User: The target is a CBM20 domain-containing protein from Thermus, possibly just one domain of it: MLGLAACTPPVGTGDKVEVTFKVTNVPQDYTAVYLAGDFTSWNTSPIKMSPVPGETGSFQTKVTLDTGMRIHYKYVGSTDGNFNWAGAESFDRGINRSSLITDEGNGKATIVNEWNKQGRANKTPFTVNAIRLEATPPQGFTGTVHVAGVMNGWNHEAMTQVGGKWVKEITLDQPVEVLPDAAIQVNRVDYSPWLEYKYTAGSWDDVEDPTPPTGQGDGNRIAYAYKVENEVLIMEDTIKGFK

The starting design is a 67-residue minibinder: MSNIERILDALYEYKDEYGYDNVEGDEFYDHAEDIAEELGIPEDVLEDDAVFNTIQGKWQEYVYKNR

Predicted starting complex, target first:
Amino acid sequence: MLGLAACTPPVGTGDKVEVTFKVTNVPQDYTAVYLAGDFTSWNTSPIKMSPVPGETGSFQTKVTLDTGMRIHYKYVGSTDGNFNWAGAESFDRGINRSSLITDEGNGKATIVNEWNKQGRANKTPFTVNAIRLEATPPQGFTGTVHVAGVMNGWNHEAMTQVGGKWVKEITLDQPVEVLPDAAIQVNRVDYSPWLEYKYTAGSWDDVEDPTPPTGQGDGNRIAYAYKVENEVLIMEDTIKGFK
Amino acid sequence: MSNIERILDALYEYKDEYGYDNVEGDEFYDHAEDIAEELGIPEDVLEDDAVFNTIQGKWQEYVYKNR
């Protein structure tokens, strides 16, 4: 990783974590592999990964990120050494990979993926009957968190405060099956089959900022099956601030 | 003009109707297929990963630059 001393963690985030990204089983035709994600502004500053000594088809790099960030990323192979989207992973119709960054010990974490394959060995779907949004408000916020999204016609709905978090539960009309870590597809109404939503303090003038990049739409959040308990999909969101 | 360029040009035209929300997954793929059909491009062209990846990647670049 070039420029670690130049990296500035986001304001209001916790401890830093040095994350090792490793991708395996990369096709032999690729002489280079890049890591691209929201933390590289995708193709603006993609990170060229290093071959892993003694492991043909494996590449790795280290990136310092803040604990609690949810990142989206993908690997991009190259036959000529130059970044080109043609060599990107394409599994699941081009879905970006996602990870919640946590300290796995001594300020370090490891993400291991197999090239162009979903990262779960077990592809047993979750059955989901409800979606629970749990939002941690910005430090020092004293107002009311609202949520607007597909489920309420993009109206600002006040959430319920529970133990330092703001909560909204959305009951689905029918059970939905979703693969682990995939975006739940709840209904196609307009142009998106996903549950898209955004936090506000009660108006679009007070919308969450910065908006996390998701790769879907104008920075709306999308519900992903990262955590399912008792058939409830749980989104554990952090709001960095409001405009 | 290549099929990639034709599909991308159509995606740029749809931007004002849908914003920046179709960059990956089933919704994006289905949208790209609908465009291909409208343009008379065989939908199996998108089964070539290099074609699909290029369209998606360039579209995602455009969306992020214009957020």

Where do they meet?

Advisor: The structures and outcomes here all come from computation, with nothing measured. The site is mostly target loops, around W42, W85, R93 to N96 and Q216, plus K74 on a strand. The binder faces it with helix 4, the start of helix 2 and the loop just before that.

User: What does G25A do? This binder loop glycine forms a backbone-to-backbone hydrogen bond with target R93.

Advisor: The design ranks far worse than the start, and the prediction finds no reliable binding position. The loop may need a backbone shape that favors glycine, or lack room for even a methyl group.

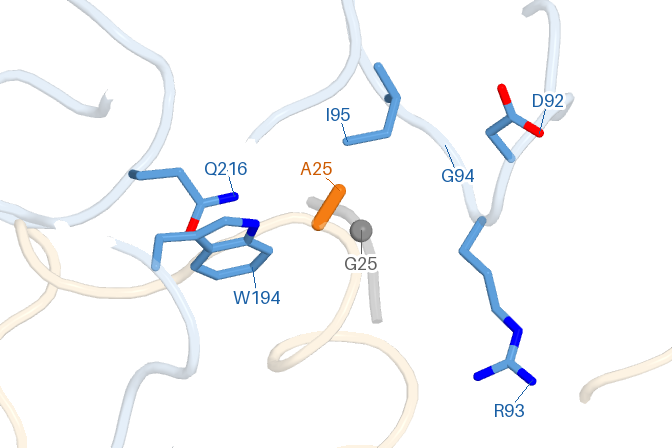
G25A near target R93 and G94, with the old side chain gray, the new one orange and target residues blue. Only one of the repeated predictions is pictured each time, with dashes for its possible hydrogen bonds; the text counts only contacts that most of the models share.

User: And F52V, in helix 4, where the phenylalanine rests against target R93?

Advisor: It comes out behind, so the start remains the best design so far. Valine keeps no consistent contact with the target, and binder Q56 loses its hydrogen bond to target K74. Valine is probably too short to replace the ring.

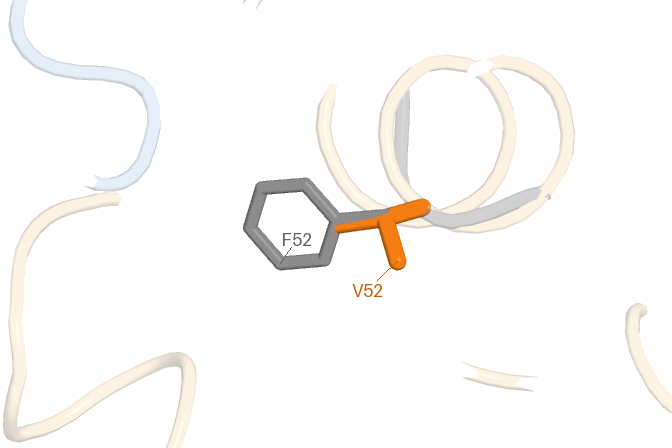
F52V, with no target residue close enough to be drawn.

User: Binder K58, in the same helix, only grazes target W85. How does K58E fare?

Advisor: The modelled interface improves, making this the best design so far. E58 packs against W85, and binder E61 gains hydrogen bonds to target T44 while losing one to W85. Removing a positive charge may suit a site containing K74 and R93, though no new salt bridge appears.

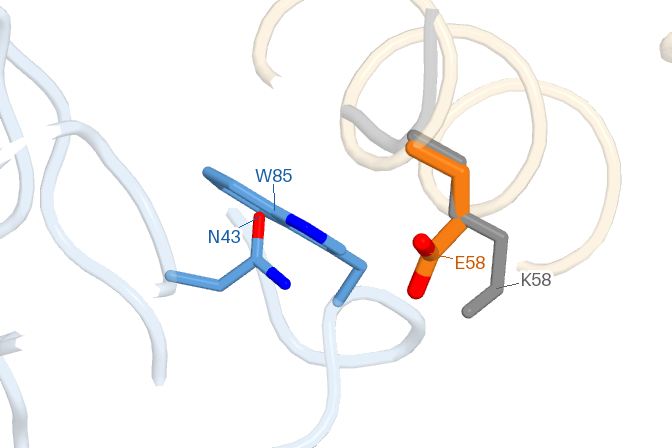
K58E beside target N43 and W85.

User: With E58 in place, binder F52 lies against target R93 and G94. What about F52H?

Advisor: That ranks far worse. Histidine hardly reaches R93, and binder Q56 again loses its bond to target K74. A smaller, more polar ring seems a poor cover for this patch.

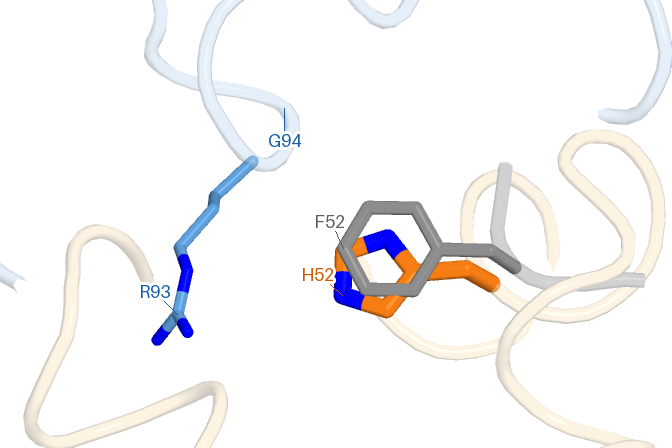
F52H beside target R93 and G94.

User: Binder loop residue E24 packs against target I95 and N96, hydrogen bonding to the latter's backbone and side chain. What happens with E24R?

Advisor: The modelled interface deteriorates. The binder shifts, R24 meets target W154 instead, and binder G25 and D26 lose their bonds to target R93. Arginine likely cannot stand in for glutamate as a hydrogen bond acceptor.

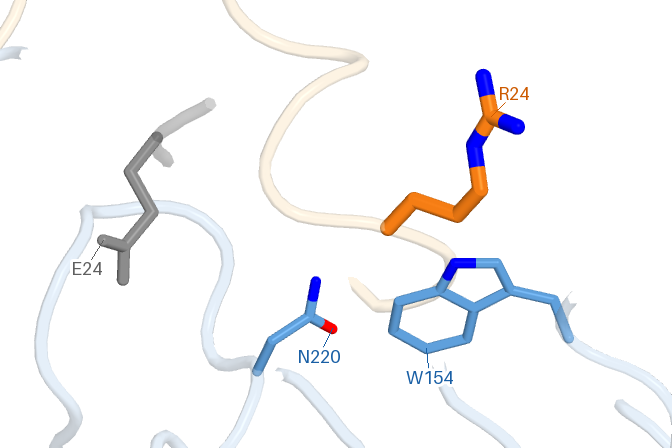
E24R with target W154 and N220.

User: N22, in that binder loop, has no lasting target contact. Does N22S matter?

Advisor: It comes out ahead and joins K58E in the best design so far. Serine merely brushes target G219, so the contacts do not explain the gain.

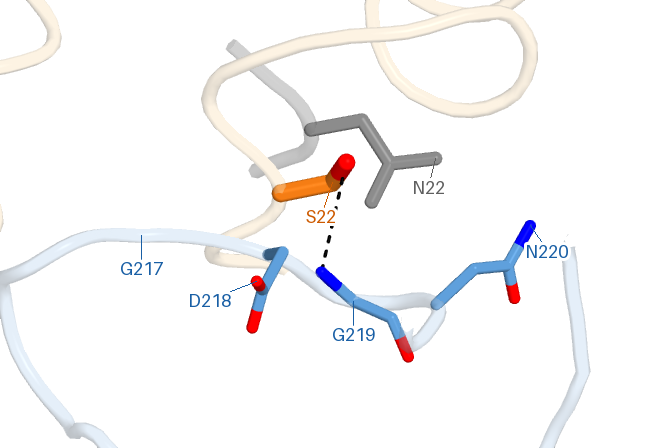
N22S near target G217 to N220.

User: How about E61Q? This helix 4 glutamate packs against target N43 and T44 and hydrogen bonds to both.

Advisor: It ranks better and is carried forward with K58E and N22S. Q61 packs against target W42 and N43 without those hydrogen bonds. Binder E24 gains a bond to target N96, while binder D49 loses its hold on target S90. A neutral amide may sit more comfortably than a charge beside tryptophan.

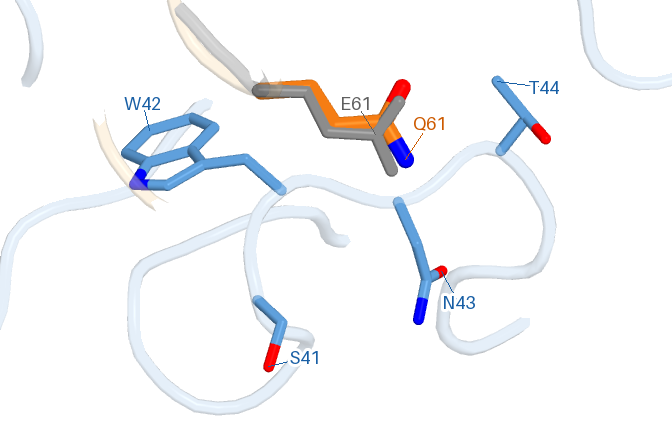
E61Q beside target W42, N43 and T44.

User: Binder F52 now rests on target G94. What does F52Y give?

Advisor: This design falls behind the best so far, even though tyrosine packs against target R93 and hydrogen bonds to its backbone. The hydroxyl may draw the ring away from G94. Together with valine and histidine, this suggests a preference for a large, wholly nonpolar ring.

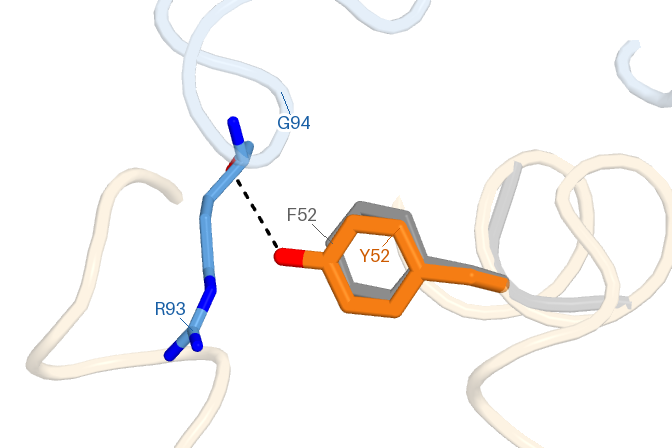
F52Y beside target R93 and G94.

User: And D49R, in helix 4, where the aspartate now just skims target S90?

Advisor: It ranks worse. Arginine makes only glancing contact with target S90 and N116. Added positive charge may be unwelcome here, but the contacts give no clear cause.

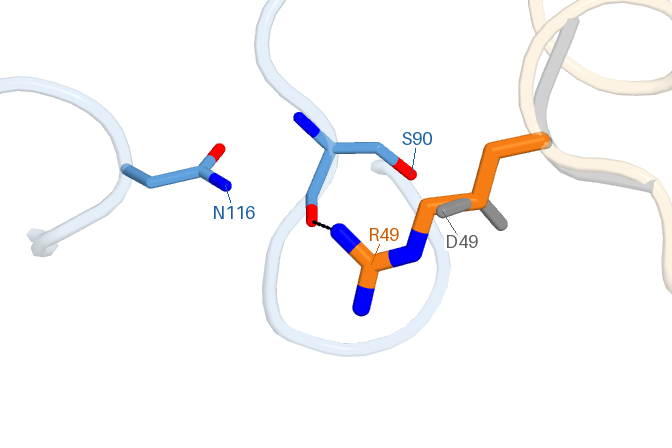
D49R near target S90 and N116.

User: Further along that helix, V63 lightly touches target G217. What about V63L?

Advisor: The modelled interface deteriorates. Leucine touches G217 just as lightly, while the salt bridge from binder D30 to target R93 and the packing of binder F52 on target G94 disappear. The longer side chain may nudge the binder's helices.

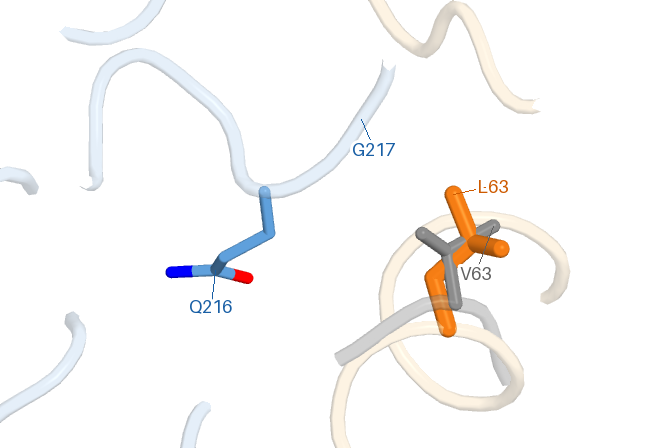
V63L near target Q216 and G217.

User: Binder E24 still bonds to target N96 and lies against I95. How does E24Y do?

Advisor: It comes out behind. Tyrosine packs against target W194, Q216 and I222 instead, and binder F52 leaves target G94. The new packing apparently cannot make up for the bonds to N96.

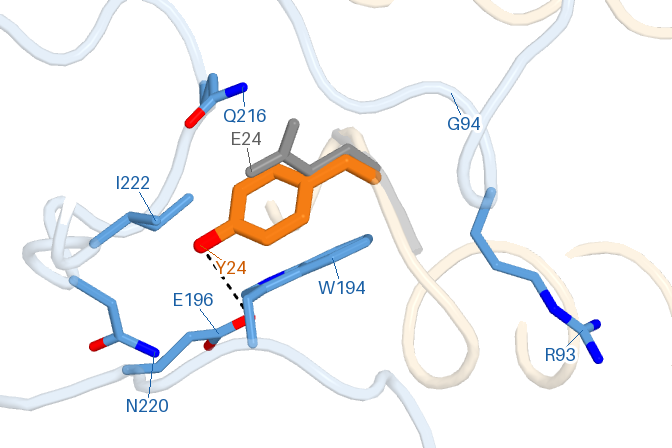
E24Y among target W194, Q216 and I222.

User: Binder G57, in helix 4, makes faint contact with target W85. What follows from G57M?

Advisor: The design ranks far worse. Methionine presses against target W42, K74 and W85, the binder moves, and its D21 loses contact with target G217 and D218. Glycine probably lets the helix lie close to the target, and bulk wedges them apart.

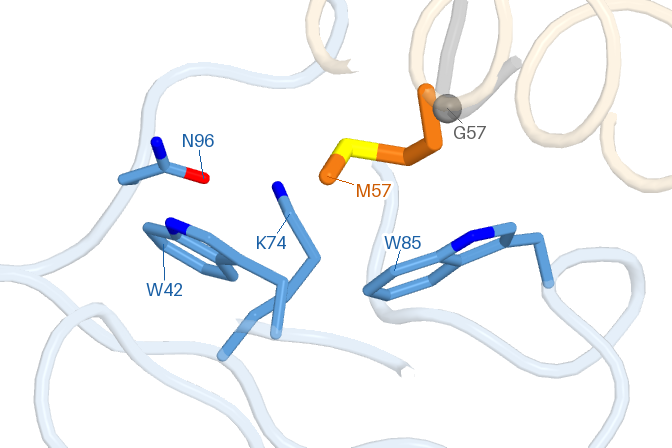
G57M among target W42, K74 and W85.

User: What about G25W, at the binder glycine whose backbone pairs with target R93?

Advisor: It lands far behind in the prediction. Tryptophan bonds to the R93 backbone and packs against target R93, G94 and W194, but the binder shifts and its E24 loses its bonds to target N96. Since alanine also fares badly, the loop likely depends on glycine itself.

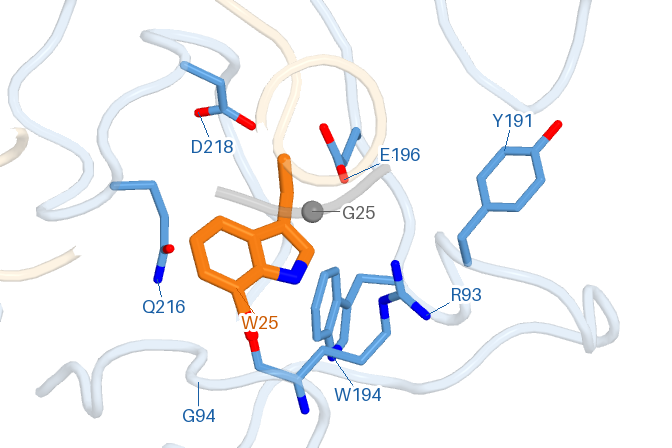
G25W among target R93, G94 and W194.

User: Binder N53, in helix 4, packs against target A86 and A88 and hydrogen bonds to their backbones. And N53L?

Advisor: The modelled interface deteriorates sharply. Leucine contacts target A88 and S90, but its side chain cannot hydrogen bond. Although similar in size to asparagine, it probably leaves those backbone groups without a partner.

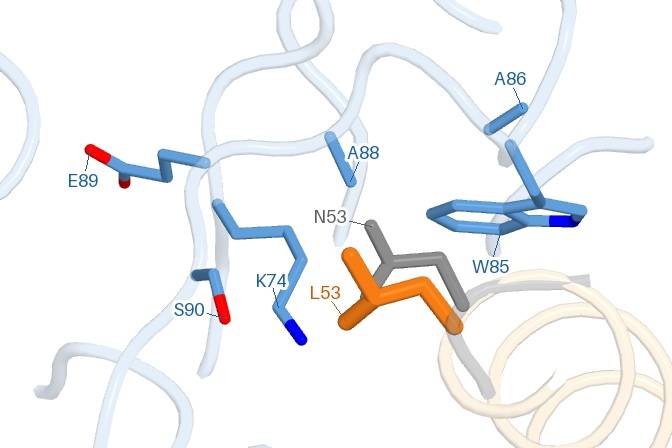
N53L near target A86, A88 and S90.

User: How does E24M fare, replacing the glutamate that bonds to target N96 and touches I95?

Advisor: It ranks far worse. Methionine keeps the packing on I95 and N96, touches target G215 and pairs backbones with target D218. However, the bonds to N96 vanish, and binder D21 loses its contacts with target G217 and D218. As with arginine and tyrosine, the missing carboxylate is the likely cause.

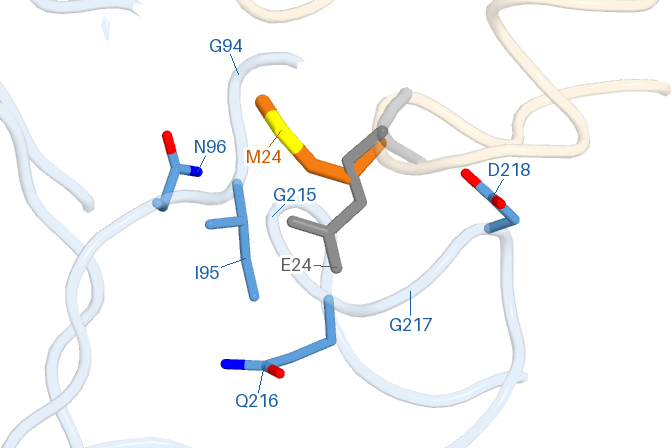
E24M near target I95, N96, G215 and D218.

User: Binder loop residue V23 sits against target Q216. What does V23I do?

Advisor: It comes out behind. Isoleucine touches target G215 as well as Q216, but binder D30 loses its salt bridge to target R93. The extra bulk may displace the loop and the helix after it.

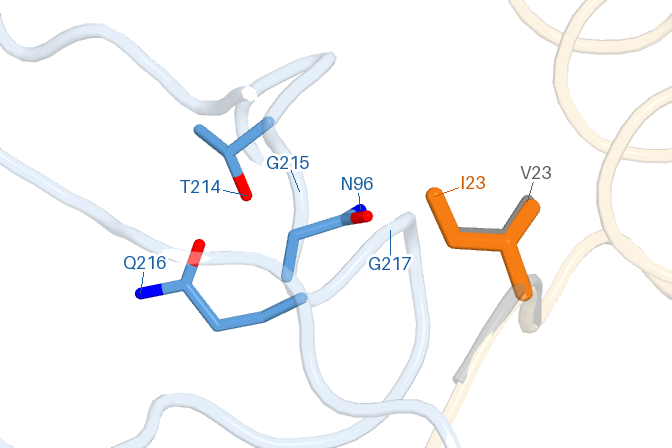
V23I beside target G215 and Q216.

User: And R67K, at the binder's C-terminus, where arginine is only just in reach of target P212?

Advisor: The design ranks worse. Lysine hydrogen bonds to target T214, while binder E24 loses a bond to target N96. That may be a poor exchange, though the link between the two is unclear.

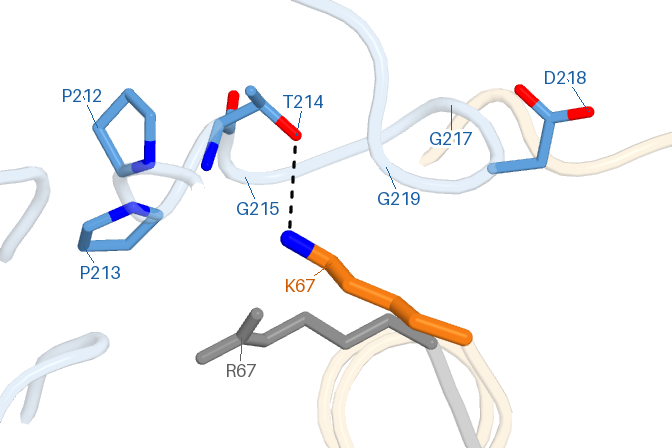
R67K near target P212 and T214.

User: Which design is best overall?

Advisor: N22S/K58E/E61Q ranks far better than the start and has a confidently predicted interface: MSNIERILDALYEYKDEYGYDSVEGDEFYDHAEDIAEELGIPEDVLEDDAVFNTIQGEWQQYVYKNR

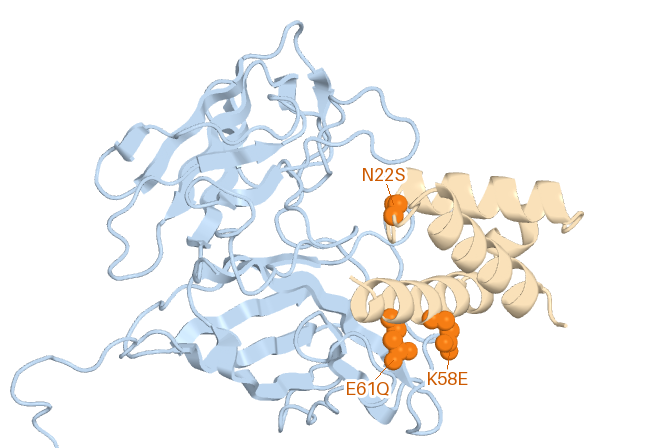
The final complex, with the target pale blue, the binder pale orange and the mutated side chains as orange spheres.

User: So what does this target want from a binder?

Advisor: The predictions favor a close fit around target R93 to N96. Binder position 24 wants glutamate to bond with N96, and 25 wants glycine for backbone pairing with R93. Binder D26 and D30 form salt bridges to R93 and Y29 packs against it, though none of these is tested by mutation.

In binder helix 4, the predictions favor phenylalanine at 52 over target G94, asparagine at 53 for the backbones of target A86 and A88, and glycine at 57. Glutamate is preferred at 58, beside target W85, and neutral glutamine at 61, beside target W42. Binder Q56, Q60 and Y64, also untested, complete this face, with Q56 bonding to target K74 and the others packing against W42. At the edge, serine at binder position 22 and arginine at 67 are favored for less clear reasons.

They disfavor replacing binder glycines 25 and 57, enlarging valines 23 and 63, putting arginine at 24 or 49, and trading the hydrogen bonds at 24 and 53 for hydrophobic packing. A new contact often accompanies a worse prediction when it comes at the expense of an existing one.